# Design review: a minibinder against an Omnitrophica nucleotidyltransferase domain-containing protein

The target was a nucleotidyltransferase domain-containing protein from an Omnitrophica bacterium.

Target sequence: MVKTKPQLRAIVKRLVAQLEEKSIFVQKLILFGSYVTGKAEEYSDMDIAVISDSFRGKGILKRQELLGEALYSLGEPIEALGYTVSEYRNIKPASFLSEIISSGKVIYSKN

Starting minibinder: DFGFHRGYLMRFVELMSASESEEEVREKFKDLKLEIADEVKDEKAKKALIDELNDIFEDDLEEWKARQ

Here is the predicted structure of the unmutated complex.
């Protein structure tokens, strides 16, 4: 079953809380992929980019470890990627992040 | 246009996590790039993905080695 808007808001709230418990302080969450294109099906993973300066100085391996630890107890089928605020502001042309920003939907923003 | 991108990024993470030596990491990364070159037909998308993975690899290899 595809998530409703209230269900999505509840998931976002829980996700932010789990990330903060692991000392990942979220600046933005960006939903992308099938949930944004309207092609999501009942068991489709939610694709979420997590924008946080808590990832500064960490390579993709460490970011994925931290995200996995935070997501483990959440019980939702979420696929997450982590980026810094600097990477978000200084987008490399033709990068995956540039695609996420151009086609994705901001579903949470701290400020 | 970059919907396949996440899949290849995750495969990169998995090959790094599963490898037991720098030699194995380099060989598997080479194989992954060859697979991308064969499977991704859009030349701009292929180049962008390979360039991004090369940048990530240079940054992550040192962190990976430190964990061994």
């Amino acid at each position: 079953m595809v998530k409703t808007k209230p269900q999505l808001r509840a998931i976002v709230k829980r996700l932010v809380a789990q990330l903060e418990e692991k000392s990942i302080f979220v600046q933005k969450l960006i939903l992308f992929g099938s949930y944004v294109t309207g092609k999501a099906e009942e068991y489709s993973d939610m694709d979420i980019a997590v924008i946080s300066d808590s990832f500064r100085g960490k390579g993709i391996l460490k970011r994925q470890e931290l995200l996995g630890e935070a997501l483990y107890s959440l019980g939702e089928p979420i696929e997450a990627l982590g980026y810094t605020v600097s990477e978000y502001r200084n987008i490399k042309p033709a990068s995956f992040l540039s695609e996420i920003i151009s086609s994705g939907k901001v579903i949470y923003s701290k400020n | 246009d970059f919907g396949f991108h996440r899949g290849y990024l995750m495969r990169f993470v998995e090959l790094m996590s599963a490898s037991e030596s720098e030699e194995e990491v380099r060989e598997k990364f080479k194989d992954l790039k060859l697979e991308i070159a064969d499977e991704v037909k859009d030349e701009k998308a292929k180049k962008a993905l390979i360039d991004e993975l090369n940048d990530i690899f240079e940054d992550d290899l040192e962190e990976w080695k430190a964990r061994q």

All structures and effects on binding were computed predictions rather than measurements.

## Round 1: R6D

Modeling suggested that, upon R6D, the binder lost much of its affinity. In binder helix 1, R6 had formed salt bridges with target D47 and E79 and rested against target F96. The mutant could not be placed reliably, plausibly because aspartate brought a negative charge to an acidic patch.

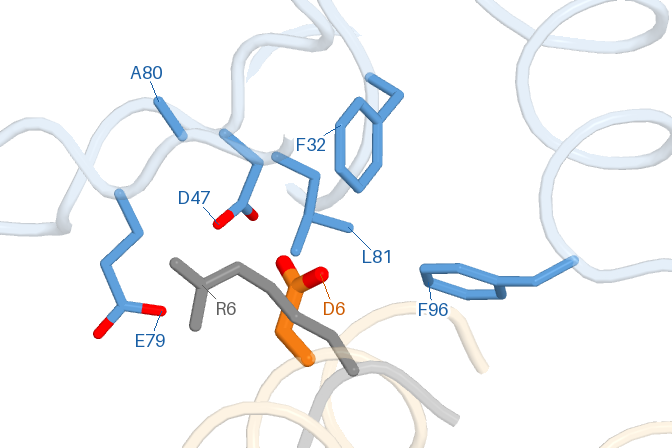
R6D, with the old side chain in gray, the new one in orange and target residues, including D47, E79 and F96, in blue. In every panel, a dashed line is a polar contact in that particular model; the text goes by what most predictions agree on, which may be fewer bonds.

## Round 2: M16T

With M16T, predicted binding deteriorated sharply relative to the parent, still the starting design. M16, in helix 1, had packed against target L61, and no convincing complex emerged without it. Short, β-branched threonine probably could not reach the leucine and may also have weakened the helix.

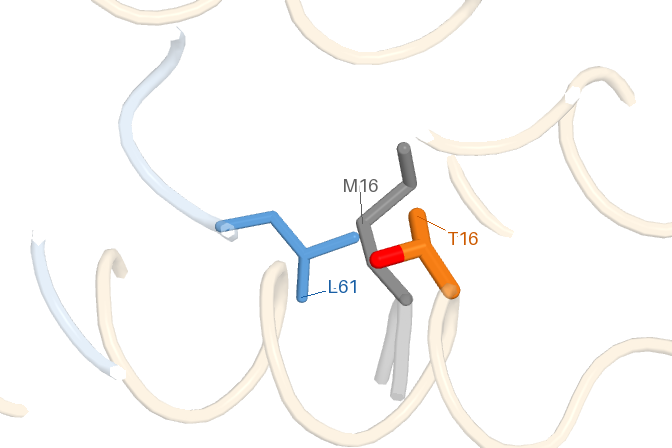
M16T beside target L61.

## Round 3: R6L

For R6L, the model expected binding to rise, and this design became the parent. Leucine gave up the salt bridges but nestled against target F32, D47, E79 and L81. Binder L9 also reached target L81, while binder A48 and E52 lost their contacts with target A94, S95 and F96. Despite its acidic residues, this site seemed to reward nonpolar packing more than charge pairing.

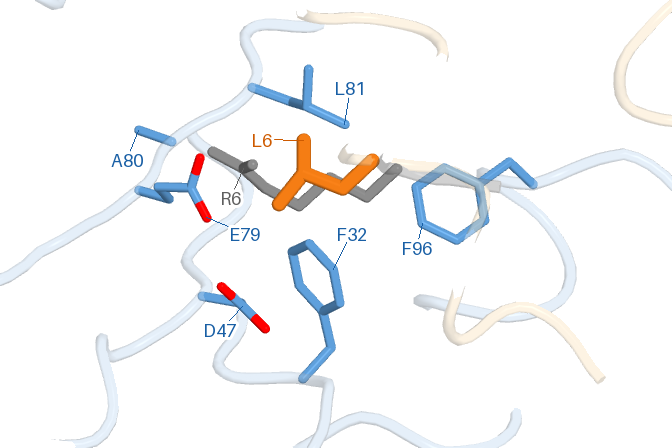
R6L among target F32, D47, E79, L81 and F96.

## Round 4: D60E

Carrying D60E, the modeled complex appeared more stable than the parent, and the mutation was kept alongside R6L. In helix 3, D60 had lain against target G59, I60 and L61, hydrogen bonding to the backbone of I60 and L61. Glutamate kept the packing and the bond to I60. Binder I56 and E63 lost their contacts with target I60 and G59, respectively, and binder R67 came near the like-charged target K62. These changes did not explain the gain.

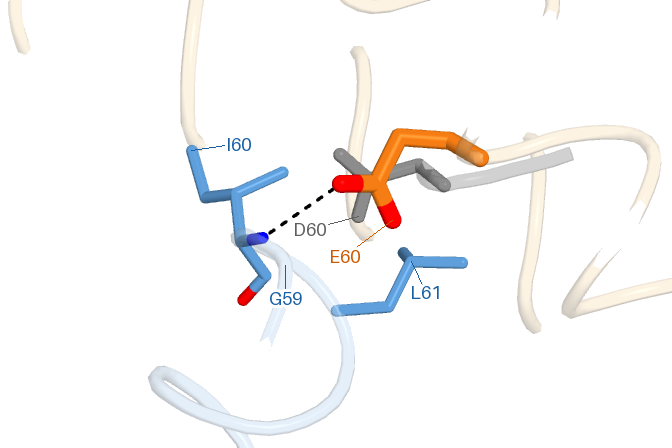
D60E with target G59, I60 and L61.

## Round 5: L9P

With the R6L/D60E parent as the baseline, L9P greatly lowered predicted affinity. L9, in helix 1, had contacted target I60 and L81, whereas proline met L81 and F96. Binder L6 came away from target D47 and L81, and binder M10 traded target Q64 for L81. Proline lacks the amide hydrogen that a helix needs, so it probably distorted this stretch.

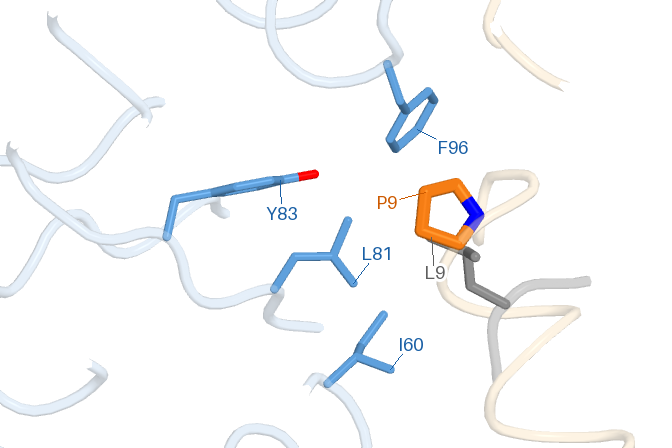
L9P with target I60, L81, Y83 and F96.

## Round 6: V13W

Modeling suggested that V13W cost the binder a great deal of affinity. V13, in helix 1, had fitted against target I60, L61 and Q64, and the mutant found no dependable binding position. The indole ring was probably too large for a space that suited valine.

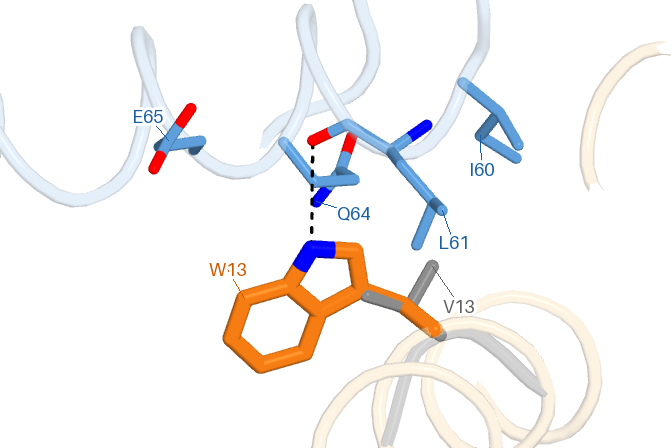
V13W near target I60, L61, Q64 and E65.

## Round 7: L9I

With L9I, computed binding deteriorated relative to the parent. Isoleucine kept the contact with target I60 but lost L81, which binder M10 picked up, and binder V13 parted from target I60. Since the two side chains are equal in size, the position of the branch appeared to matter.

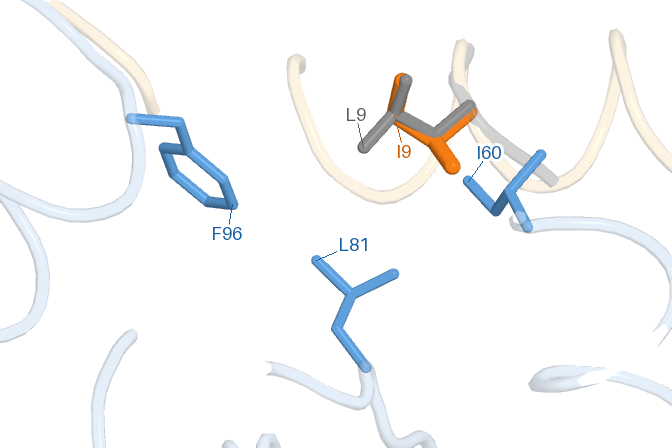
L9I with target I60, L81 and F96.

## Round 8: E60R

For E60R, the model expected binding to fall steeply. Binder E60 had hydrogen bonded to the backbone of target I60, near the start of a helix, and the arginine variant gave no trustworthy complex. Exposed backbone amides at a helix start generally favor a carboxylate, so a long, positive side chain was probably a poor match.

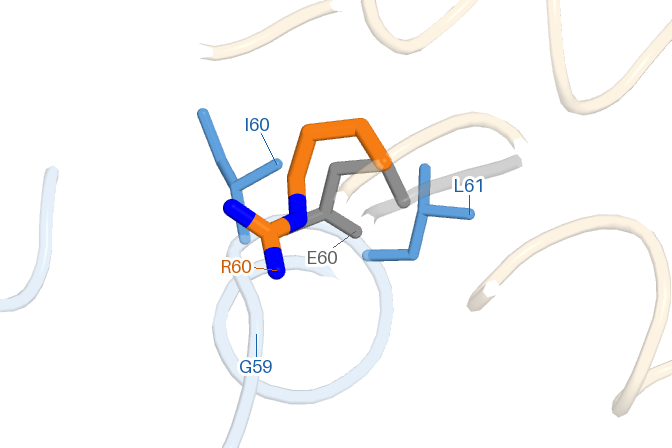
E60R beside target G59, I60 and L61.

## Round 9: F12W

Carrying F12W, the predicted complex appeared far less stable than the parent. F12, in helix 1, had leaned on target I60, but tryptophan made no lasting contact. Binder V13 and E60 also lost their packing against target L61. New contacts from binder E63 to the target G59 backbone and from binder W64 to target L61 suggested that the larger ring had shifted the binder.

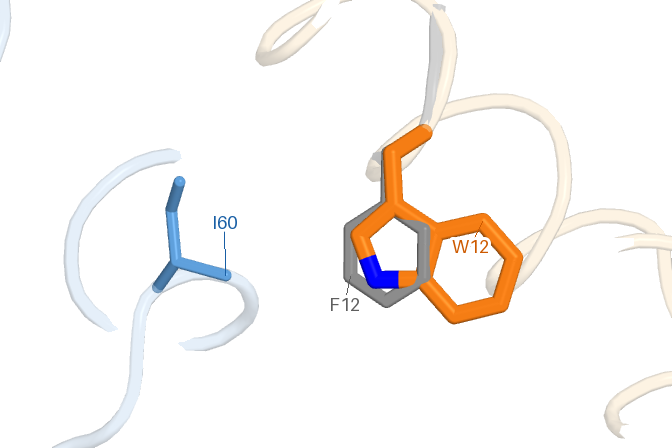
F12W next to target I60.

## Round 10: L9Y

Against the parent baseline, L9Y lowered predicted affinity by a wide margin. Leucine had bridged target I60 and L81, whereas with tyrosine the binder's placement became uncertain. A rigid ring with a polar tip may not have fitted between these aliphatic residues.

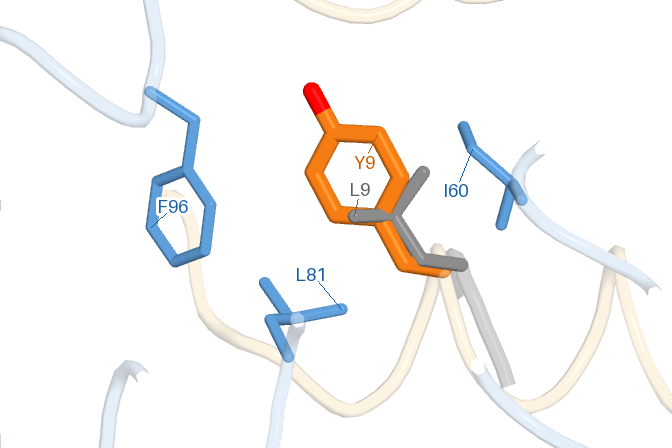
L9Y with target I60, L81 and F96.

## Round 11: H5E

Modeling suggested that, upon H5E, the binder suffered a large loss of affinity. H5, in helix 1, had rested on target F96, and the mutant had no well-defined binding mode. Glutamate removed a ring that could lie against phenylalanine, and its charge may have been repelled by nearby target E99.

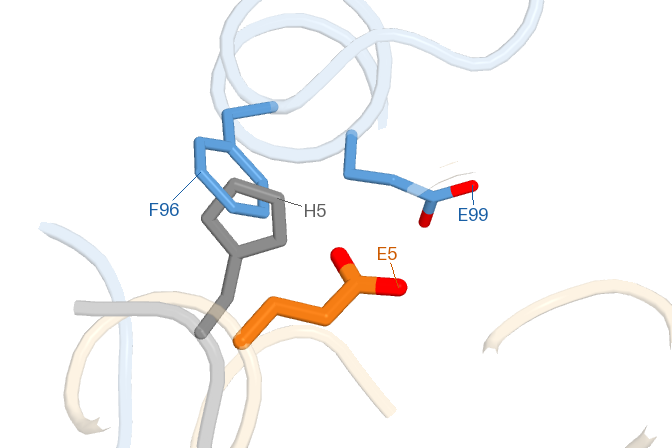
H5E near target F96 and E99.

## Round 12: E60M

With E60M, predicted binding deteriorated relative to the parent. Methionine still touched target I60 but lost the backbone hydrogen bond and the contacts with target G59 and L61. Binder L9 left target I60 and L81, and binder F12 left I60. Meanwhile, binder L9 and L49 met target F96, and binder D1 met target G33. The carboxylate had probably helped hold the whole binder in register.

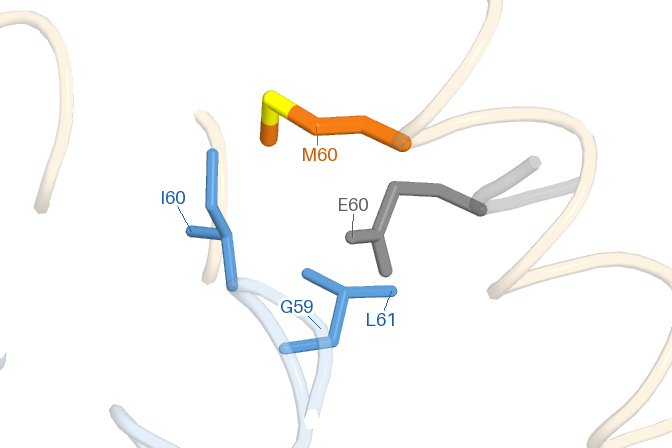
E60M with target G59, I60 and L61.

## Round 13: V13N

For V13N, the model expected binding to fall a long way. Valine's packing against target I60, L61 and Q64 gave way to a complex that could not be modeled with confidence. Asparagine is close to valine in size, so the likelier problem was burying a polar amide against a largely nonpolar surface.

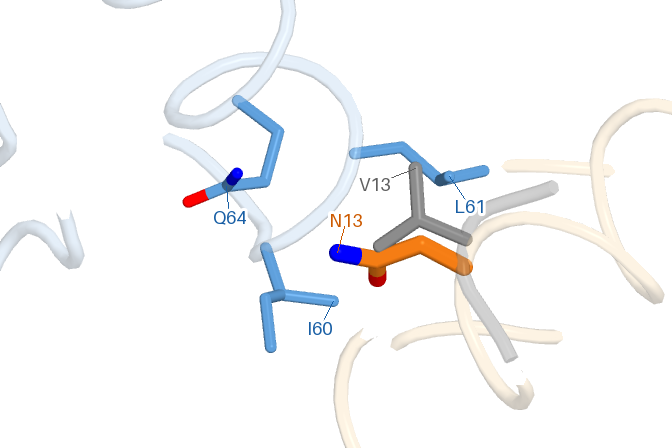
V13N among target I60, L61 and Q64.

## Round 14: R67Y

Carrying R67Y, the modeled complex appeared about as stable as the parent, which was retained. R67, in helix 3, had formed a salt bridge with target E65 while sitting close to target K62, and tyrosine made no persistent contact. Attraction and repulsion may have roughly canceled, or this position may simply have contributed little.

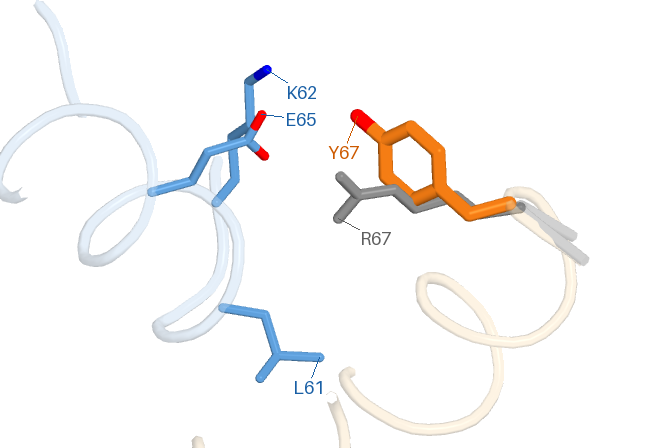
R67Y near target L61, K62 and E65.

## Round 15: F12Y

With the parent as the baseline, F12Y lowered predicted affinity. Tyrosine preserved the ring's contact with target I60, but binder L9 lost I60 and binder E60 lost target L61. Accommodating the added hydroxyl may have nudged these residues out of place.

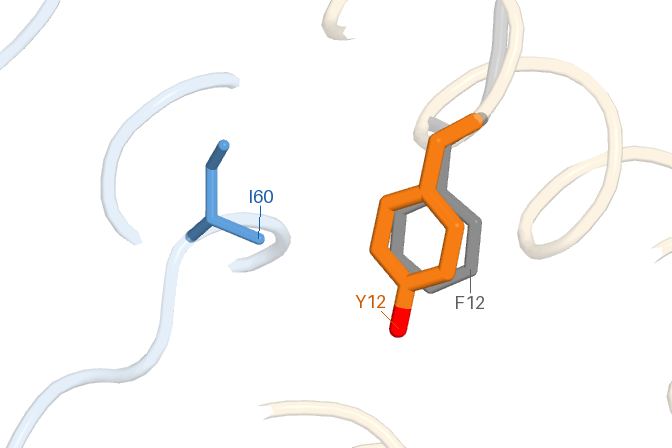
F12Y beside target I60.

## Round 16: S17R

Modeling suggested that, upon S17R, the binder gained affinity, and the mutation was kept. S17, in helix 1, had made no consistent contact, and arginine only grazed target L61, Q64 and E65. Attraction to E65 was a possible cause, but such light contact did not establish one.

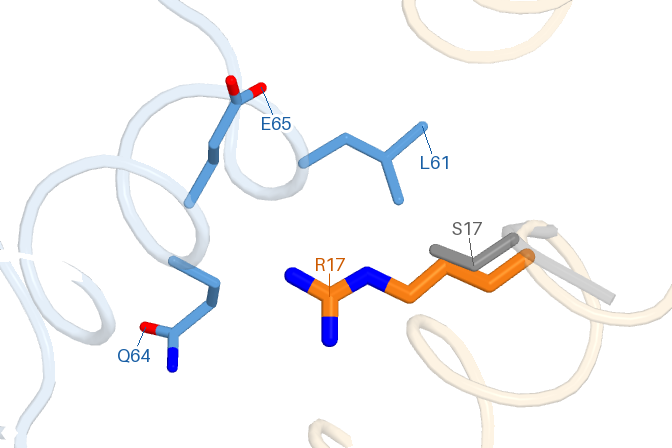
S17R with target L61, Q64 and E65.

## Final design: R6L/S17R/D60E

The best design carried R6L/S17R/D60E. It was predicted to bind far better than the starting design, through a confidently modeled interface.

Final sequence: DFGFHLGYLMRFVELMRASESEEEVREKFKDLKLEIADEVKDEKAKKALIDELNDIFEDELEEWKARQ

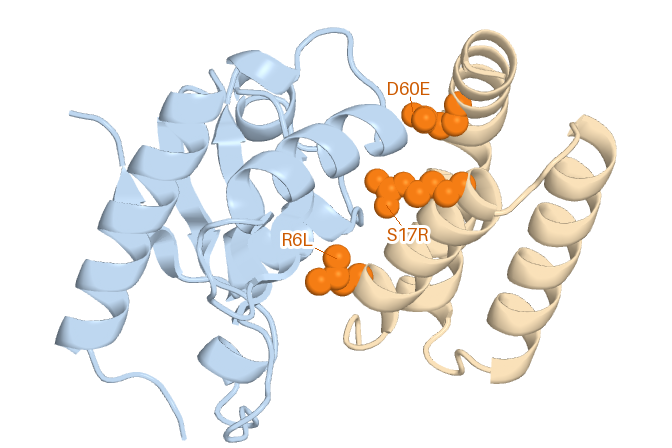
The whole final complex, with the target in pale blue, the binder in pale orange and the R6L/S17R/D60E side chains as orange spheres.

## What this target wants from a binder

The predictions favored a closely fitted, mostly nonpolar face on binder helix 1. Leucine was the best residue tried at position 6, against target F32, D47, E79, L81 and F96, and at position 9, between target I60 and L81. Binder F12, V13 and M16 covered target I60 and L61, where a plain phenyl ring, a small hydrophobe and a long flexible one, respectively, outperformed their replacements. Binder H5 supplied a ring against target F96. Binder F2 and M10 also made contact but were never varied.

On helix 3, the predictions favored an acid at binder position 60, glutamate over aspartate, hydrogen bonded to the target backbone at I60 and, in the final design, L61. Near target E65, arginine helped at binder position 17, whereas binder R67 was replaceable despite its salt bridge.

The predictions disfavored acids at binder positions 5 and 6, bulkier rings at 9, 12 and 13, proline or isoleucine at 9, small polar residues at 13 and 16, and loss of the carboxylate at 60.